# Minibinder variants against mitochondrial 5-demethoxyubiquinone hydroxylase

The target is the metazoan mitochondrial 5-demethoxyubiquinone hydroxylase.

Target sequence: MLRKNIFTYTQVRNASNKLIDEIVRVDHAGELGADRIYAGQMAVLGSTSKGPLIQHMWDQEKGHRAKFEELIKKHRVRPTVMTPIWNVAGFMLGAGTALLGEKAAMACTVAVETVIVEHYNDQLRTLLENPETNKELMEVITKFRDEEQEHHDTGIDHGAEQAPYYKLLSDIIKTGCKTAIAISKVI

Starting binder sequence: NPEVEKRLLELQSETLKLQKHVKEVIASGKPISDKALAKLVRLFRNVIIALTNYVIAVFKARQ

Predicted complex (target, then binder):
């Protein structure tokens, strides 16, 4: 009886640590990528009438990134080794779409946020299997998902769907984001 | 602009190749082999090159 309870507790704790490790690593990488995308957009559009809008969304992503950096330390999670790559790729994507125009920058935001909202919802479904153990992560991810949905809706309201090459841009960015998430889960 | 469109289509192609390889590695359920890791690195480099070419094309189109 006692030995079974100790063994079962250890197995549940180890499985929870592995899940938390993966979630924090992946979401840190995602928030880094989003931060860099907005940085790239600001480099191109910062002095335009869209500058304050993009700055507001970037400030929220800075907060998201900082929270996951805190969680990295708290849970002693190894950040993804892809951090330098996500840094460069995110900035280039943000700047590259913004160079095509304000609507293309919004299309980039909408595509990224679509993938991230779905990703956060998938994580919340998994965390709900142990809601008391996962309360902190569930609260963080719920808040951040809701803020990302607001960014998505903002992008739609500001002409994302009227961007040049909208469908092609959206498909490329969604494919890239889903692939980056998959890589970040294992590296 | 035809050059921008060309580079977008190339970026799409390279992004899809990378995605396919990542899906295959994950679906195998096995630890990544040295060959599969080397291919992953090459495909990543190709996506970065395609993205760079796209950014250059857009920058030139604005001039």
């Amino acid at each position: 009886m006692l030995r079974k309870n100790i063994f079962t507790y250890t197995q549940v704790r180890n499985a929870s640590n592995k899940l938390i490790d993966e979630i924090v690593r992946v979401d840190h990488a995602g928030e880094l990528g989003a931060d860099r995308i907005y940085a790239g957009q600001m480099a191109v559009l910062g002095s335009t009438s869209k500058g304050p809008l993009i700055q507001h969304m970037w400030d929220q992503e800075k907060g998201h990134r900082a929270k996951f950096e805190e969680l990295i330390k708290k849970h002693r999670v190894r950040p993804t080794v892809m951090t330098p790559i996500w840094n460069v790729a995110g900035f280039m994507l943000g700047a590259g779409t913004a160079l095509l125009g304000e609507k293309a920058a919004m299309a980039c935001t909408v595509a990224v946020e679509t993938v991230i909202v779905e990703h956060y919802n998938d994580q919340l479904r998994t965390l709900l299997e142990n809601p008391e153990t996962n309360k902190e992560l569930m609260e963080v991810i719920t808040k951040f998902r809701d803020e990302e949905q607001e960014h998505h809706d903002t992008g739609i309201d500001h002409g994302a769907e009227q961007a040049p090459y909208y469908k092609l841009l959206s498909d490329i960015i969604k494919t890239g984001c889903k692939t980056a998430i998959a890589i970040s889960k294992v590296i | 602009n035809p050059e921008v469109e060309k580079r977008l289509l190339e970026l799409q192609s390279e992004t899809l190749k990378l995605q396919k390889h990542v899906k295959e590695v994950i679906a195998s359920g096995k630890p990544i082999s040295d060959k599969a890791l080397a291919k992953l690195v090459r495909l990543f480099r190709n996506v970065i090159i395609a993205l760079t070419n796209y950014v250059i094309a857009v920058f030139k189109a604005r001039q």

All structures and binding outcomes here are computed predictions, and none has been measured.

## E5->Q

Would E5->Q be a step backward for this binder? Yes, predicted binding worsens sharply. E5, in the binder's first helix, rests against target Y165, and with glutamine there the binder cannot be placed reliably. Glutamine is similar in size but neutral, which suggests that the charge matters, although the tyrosine contact does not explain why. The starting design remains the running best.

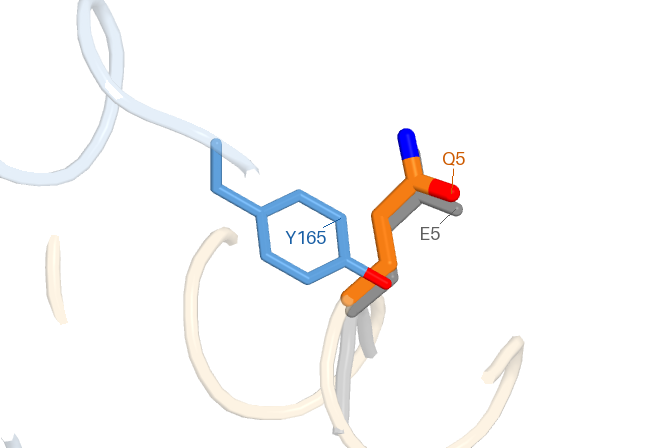
E5->Q beside target Y165, with the old side chain in gray, the new one in orange and the target in blue. In every panel, a dashed line is a polar contact in that particular model; some don't hold up in repeat predictions, and the text doesn't count them.

## R62->H

Is R62->H a gain, a loss or a wash? A predicted loss. R62, at the end of the binder's second helix, lies against target L99 and hydrogen-bonds to its backbone. The variant has no dependable bound model. Arginine's long reach may help steady this particular design, and R62 stays.

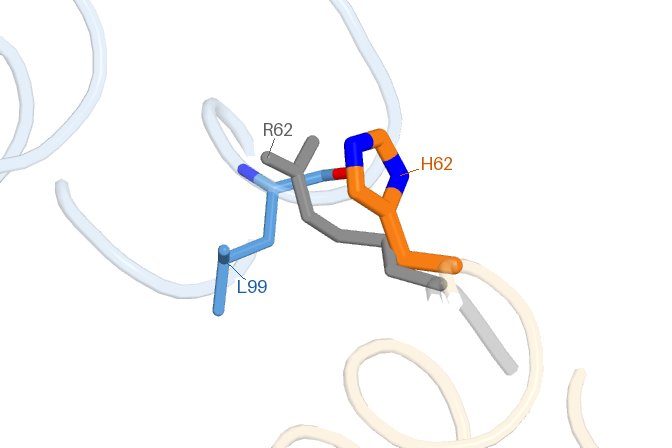
R62->H next to target L99.

## L9->F + L16->F

Would one expect the L9->F + L16->F variant to bind less well than the running best? Yes, weaker binding is expected. In the first helix, binder L9 meets target L168, while L16 only grazes target T175. With phenylalanines, the binding arrangement becomes uncertain. The rings may be harder to accommodate than leucines, but either substitution could be responsible. Neither is kept.

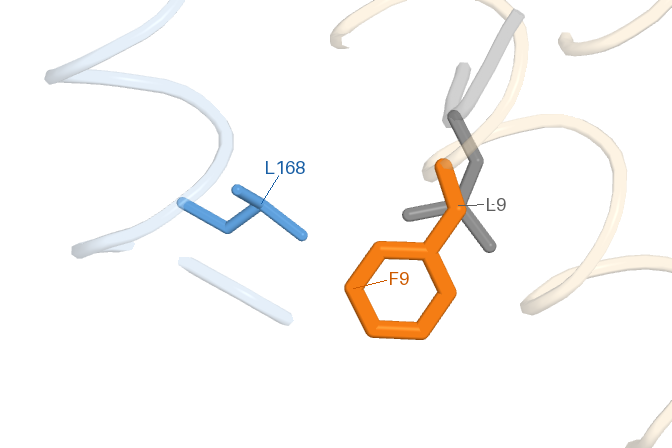
L9->F next to target L168.

## R62->L

True or false: R62->L strengthens binding to the target? False; modelled binding gets weaker, and R62 is retained. Leucine might seem a natural neighbor for target L99, but its side chain cannot donate a hydrogen bond to that residue's backbone as arginine's can. This explanation is tentative, since the variant yields no trustworthy complex.

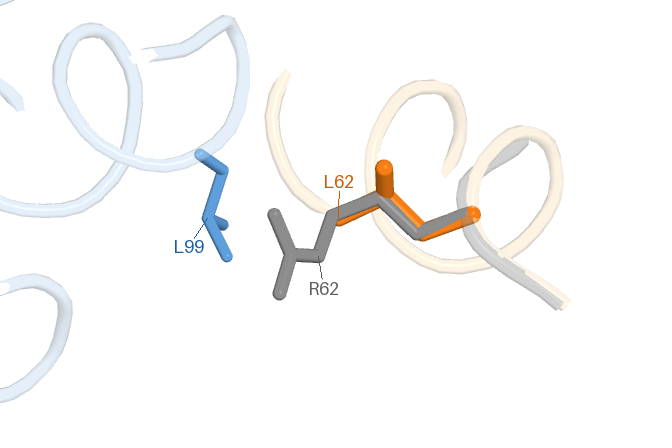
R62->L beside target L99.

## F44->V + V58->A

Would F44->V + V58->A set this binder back? No, it is a large step forward in predicted binding, and it becomes the running best.

Both substitutions shrink side chains on the second helix. Binder F44 touches target M82, I85, W86 and I183, whereas V44 reaches only M82. Binder A58 keeps the contact that valine makes with target L99. Elsewhere, binder L18 and L40 now meet target I183, and binder Y54 meets target L100. Removing bulk plausibly lets the helices settle against this hydrophobic surface, though the credit cannot be divided between the substitutions.

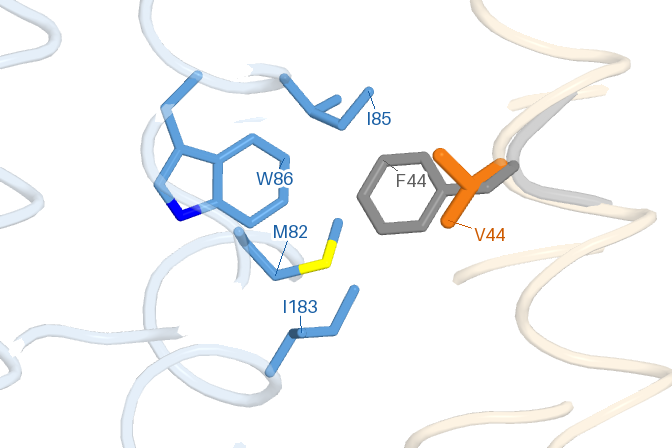
F44->V among target M82, I85, W86 and I183.

## A58->L + R62->I

A quick check on A58->L + R62->I: gain, loss or wash? A large computed loss, so the pair is dropped. Binder L58 touches target G96 and L100 as well as alanine's partner, L99. Binder I62 still meets L99 but loses the backbone hydrogen bond. Farther away, binder N1 and V4 lose hold of target Y165, and binder V55 leaves target M92. Extra bulk at one end may lever other parts of the interface apart.

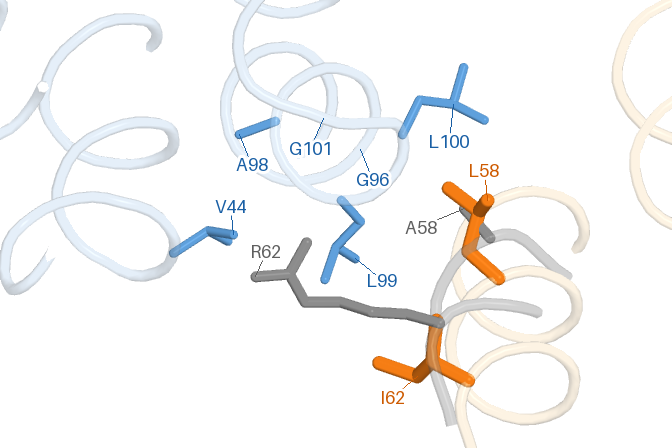
A58->L + R62->I near target G96, L99 and L100.

## A58->K + R62->E

Should A58->K + R62->E be expected to bind less well than the running best? Yes, much weaker binding is predicted. Binder A58 and R62 both sit against target L99, and no convincing placement emerges once they are replaced. Lysine brings length and charge to a nonpolar patch, while glutamate cannot donate arginine's hydrogen bond. Either could contribute, and neither carries forward.

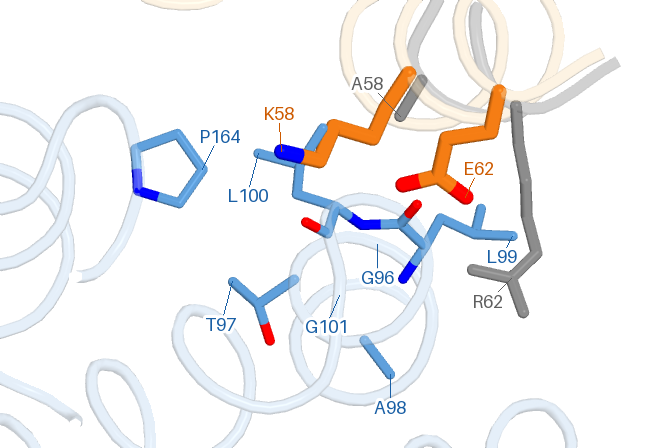
A58->K + R62->E laid onto the earlier design's pose, near target G96, L99 and L100.

## A58->E + F59->L

True or false: A58->E + F59->L tightens binding? False; predicted binding falls steeply, and both are discarded. Binder A58 and F59 share target L99 as a partner, but the variant's contacts are too uncertain to read. Burying a carboxylate beside leucine is probably costly, and losing the aromatic ring may add to the penalty.

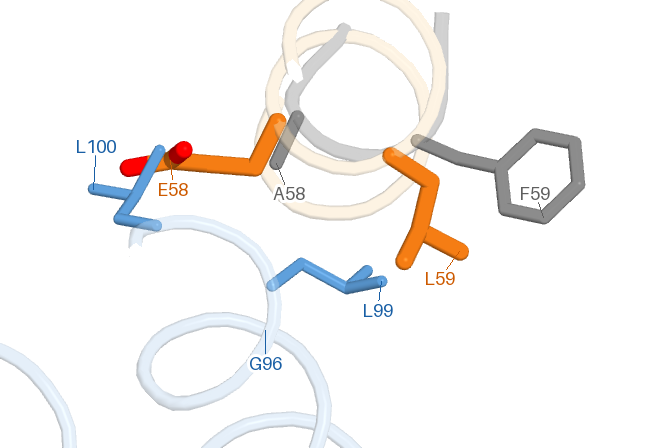
A58->E + F59->L superimposed on the earlier design's pose, with target G96, L99 and L100.

## Q12->M + L51->R

Would Q12->M + L51->R be a step backward? Yes, modelled binding is far worse, and the running best stands. Binder Q12 lies against target L168 and I172, and L51, midway along the second helix, against target A89 and M92. The variant finds no well-defined position on the target. An arginine at that hydrophobic contact is the likelier culprit, though it is not tested alone.

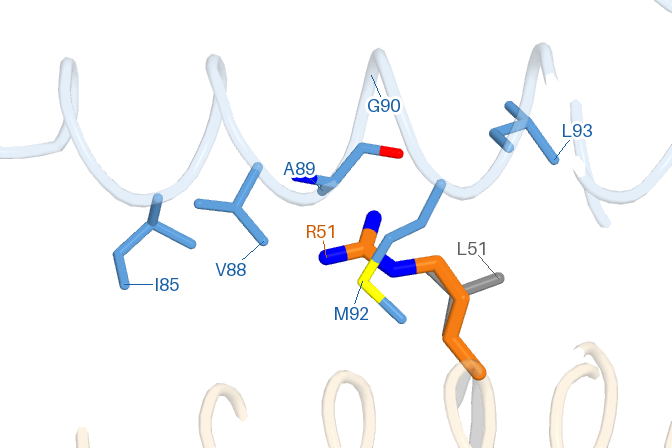
L51->R laid onto the earlier design's pose, near target A89, M92 and L93.

## V55->R

Does V55->R come out as a gain, a loss or a wash? A heavy predicted loss. Binder V55 sits one helical turn beyond L51 and also contacts target M92. Arginine here is enough to leave the complex without a reliable model, probably because a long, charged side chain fits poorly where a compact, nonpolar one meets methionine. V55 stays.

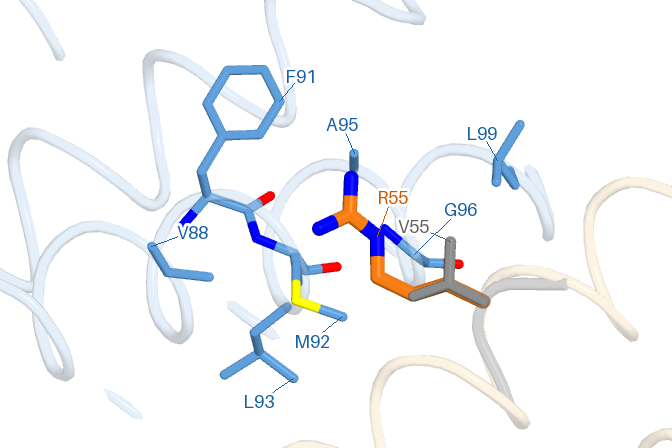
V55->R superimposed on the earlier design's pose, near target F91, M92, A95 and L99.

## T52->W

Is the T52->W variant expected to bind less well than the running best? No, it is predicted to bind better. On the second helix, both threonine and tryptophan contact target M92, so no new partner explains the gain. The broad indole ring may cover the methionine more fully, and aromatic rings often pair well with its sulfur-containing side chain. T52->W joins F44->V + V58->A in the running best.

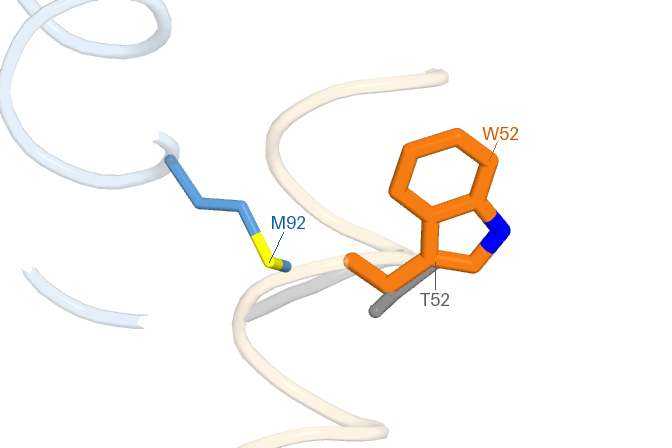
T52->W beside target M92.

## V22->L

True or false: V22->L strengthens binding? False; computed binding is essentially unchanged. Late in the binder's first helix, either residue nestles against target T179, A182 and I183. The site appears to accept a slightly longer hydrophobic side chain without rewarding it, and V22 is retained.

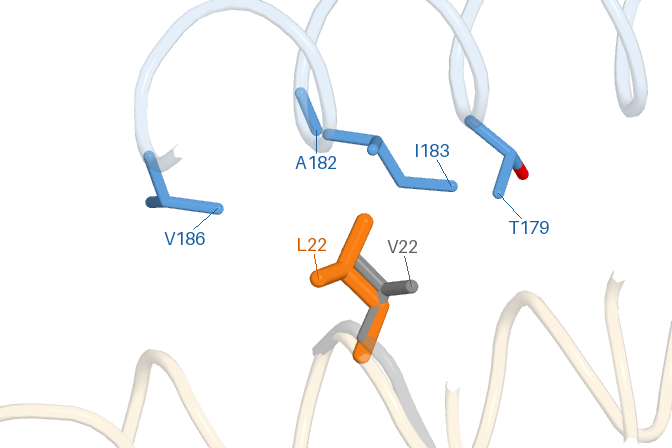
V22->L among target T179, A182, I183 and V186.

## L18->S + A58->F

Would L18->S + A58->F move this binder backward? Yes, predicted binding worsens greatly, and neither is adopted. Binder L18 rests on target T179 and I183, whereas serine only brushes T179. Binder F58 meets target L100 in place of L99. The whole binder shifts, and its N1, V4 and E5 all lose target Y165. Lost hydrophobic contact at 18, a ring acting as a wedge at 58, or both could account for this.

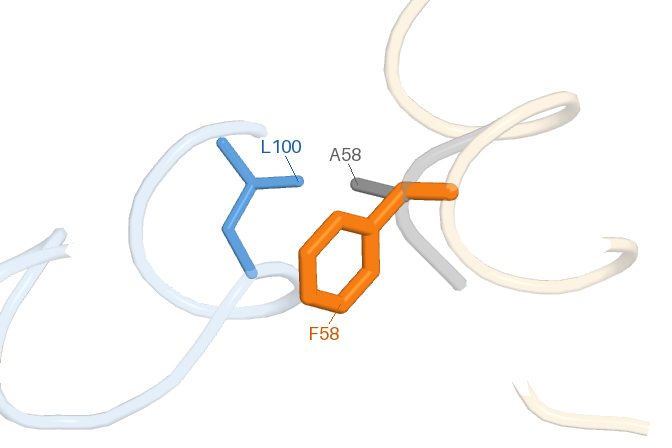
A58->F beside target L100, with the old binder laid onto the new pose.

## T15->V + R62->H

A quick check on T15->V + R62->H: gain, loss or wash? A predicted wash, leaving the running best as it is. Binder V15 touches target T175 just as the similarly shaped threonine does. Binder H62 preserves both the contact with target L99 and the hydrogen bond to its backbone.

R62->H alone is unfavorable in the starting design. Better seating may now make histidine tolerable, or T15->V may offset its cost.

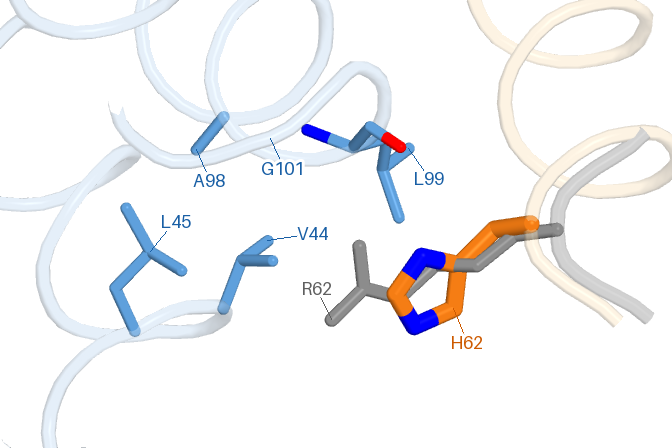
R62->H near target A98, L99 and G101.

## Q12->I + A58->R

Would one expect Q12->I + A58->R to bind less well than the running best? Yes, far weaker binding is predicted, so both are set aside. Binder Q12 contacts target L168 and I172, and A58 contacts target L99, but their replacements cannot be located with any assurance. Suspicion falls on arginine, since every variant that enlarges A58 fares badly, although each also carries a second substitution.

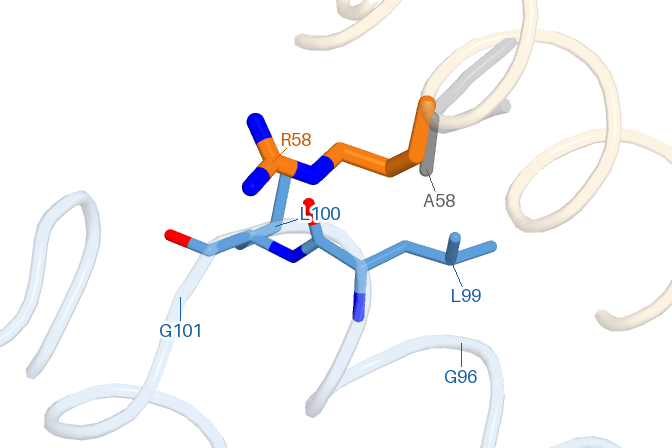
A58->R laid onto the earlier design's pose, with target G96, L99, L100 and G101.

## Q12->H + T15->V

True or false: Q12->H + T15->V improves binding? False; the prediction stays about level. Binder H12 keeps glutamine's contacts with target L168 and I172, and V15 keeps threonine's with target T175. Neither the amide at 12 nor the hydroxyl at 15 seems essential. The running best is unchanged.

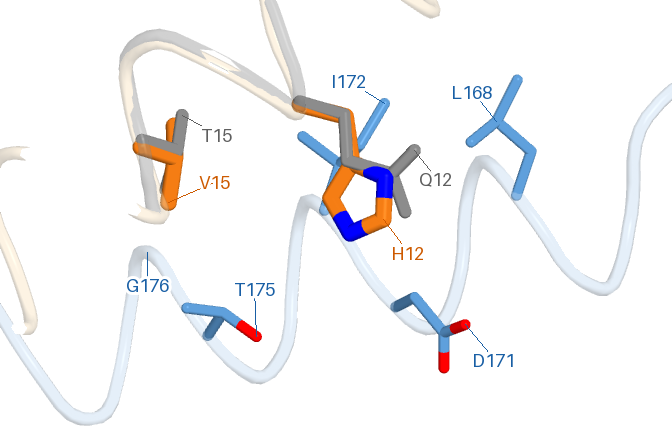
Q12->H + T15->V facing target L168, I172 and T175.

## L16->H + V22->M

Would L16->H + V22->M be a step backward? No, in predicted binding it is more like standing still, and the pair is not carried forward. Where binder L16 only skims target T175, histidine rests against it and hydrogen-bonds to target D171. Binder Q12 also gains a hydrogen bond to D171, while M22 retains valine's contacts with target T179, A182 and I183. The new bonds may merely replace those that these polar groups would make with water.

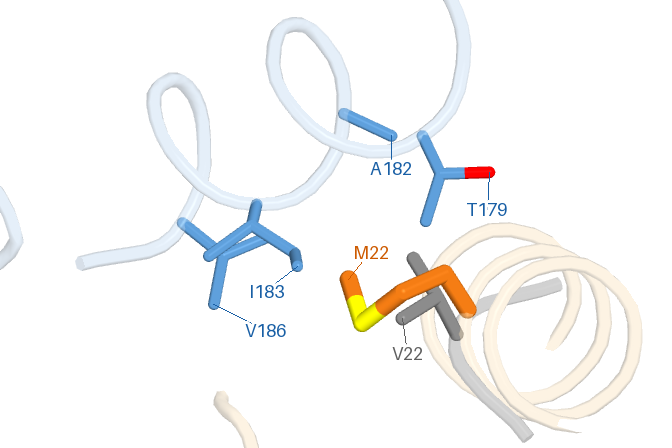
V22->M among target T179, A182, I183 and V186.

## The overall best design

The best design in the series carries F44->V + T52->W + V58->A. It is predicted to bind far better than the starting design, and its interface is modelled with confidence.

Final binder sequence: NPEVEKRLLELQSETLKLQKHVKEVIASGKPISDKALAKLVRLVRNVIIALWNYVIAAFKARQ

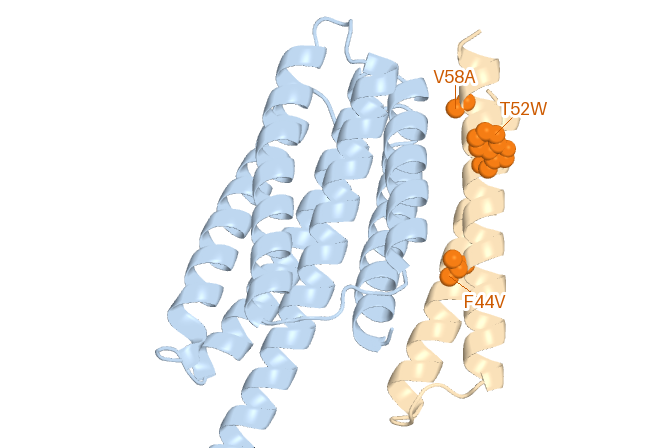
The whole final complex, with the target in pale blue, the binder in pale orange and the side chains that differ from the start as orange spheres.

## What this target wants from a binder

The predictions favor two helices that present a mostly nonpolar face. On the first, binder L8, L9, L11 and Q12 cover the region around target L168 and I172, while L18 and V22 meet target T179 and I183. Binder N1, V4 and E5 hold target Y165, with glutamate preferred to glutamine at 5. This helix has some latitude: in the variants tried, histidine at 12 or 16, valine at 15, and leucine or methionine at 22 are tolerated without predicted gain, even when hydrogen bonds are added.

On the second helix, the predictions favor matching size to site. Small residues at binder positions 44 and 58, valine and alanine, do well together, while tryptophan beats threonine at 52, joining binder L51 and V55 around target M92. Binder Y54 and R62 hydrogen-bond to the backbone of target G96 and L99 respectively, and position 62 appears to prefer a side chain that can donate such a bond.

The predictions argue against arginine at binder position 55 and leucine at 62. With less certainty, because the evidence comes from paired substitutions, they also argue against charge at 51, a small polar residue at 18, and anything bulky or charged at 58.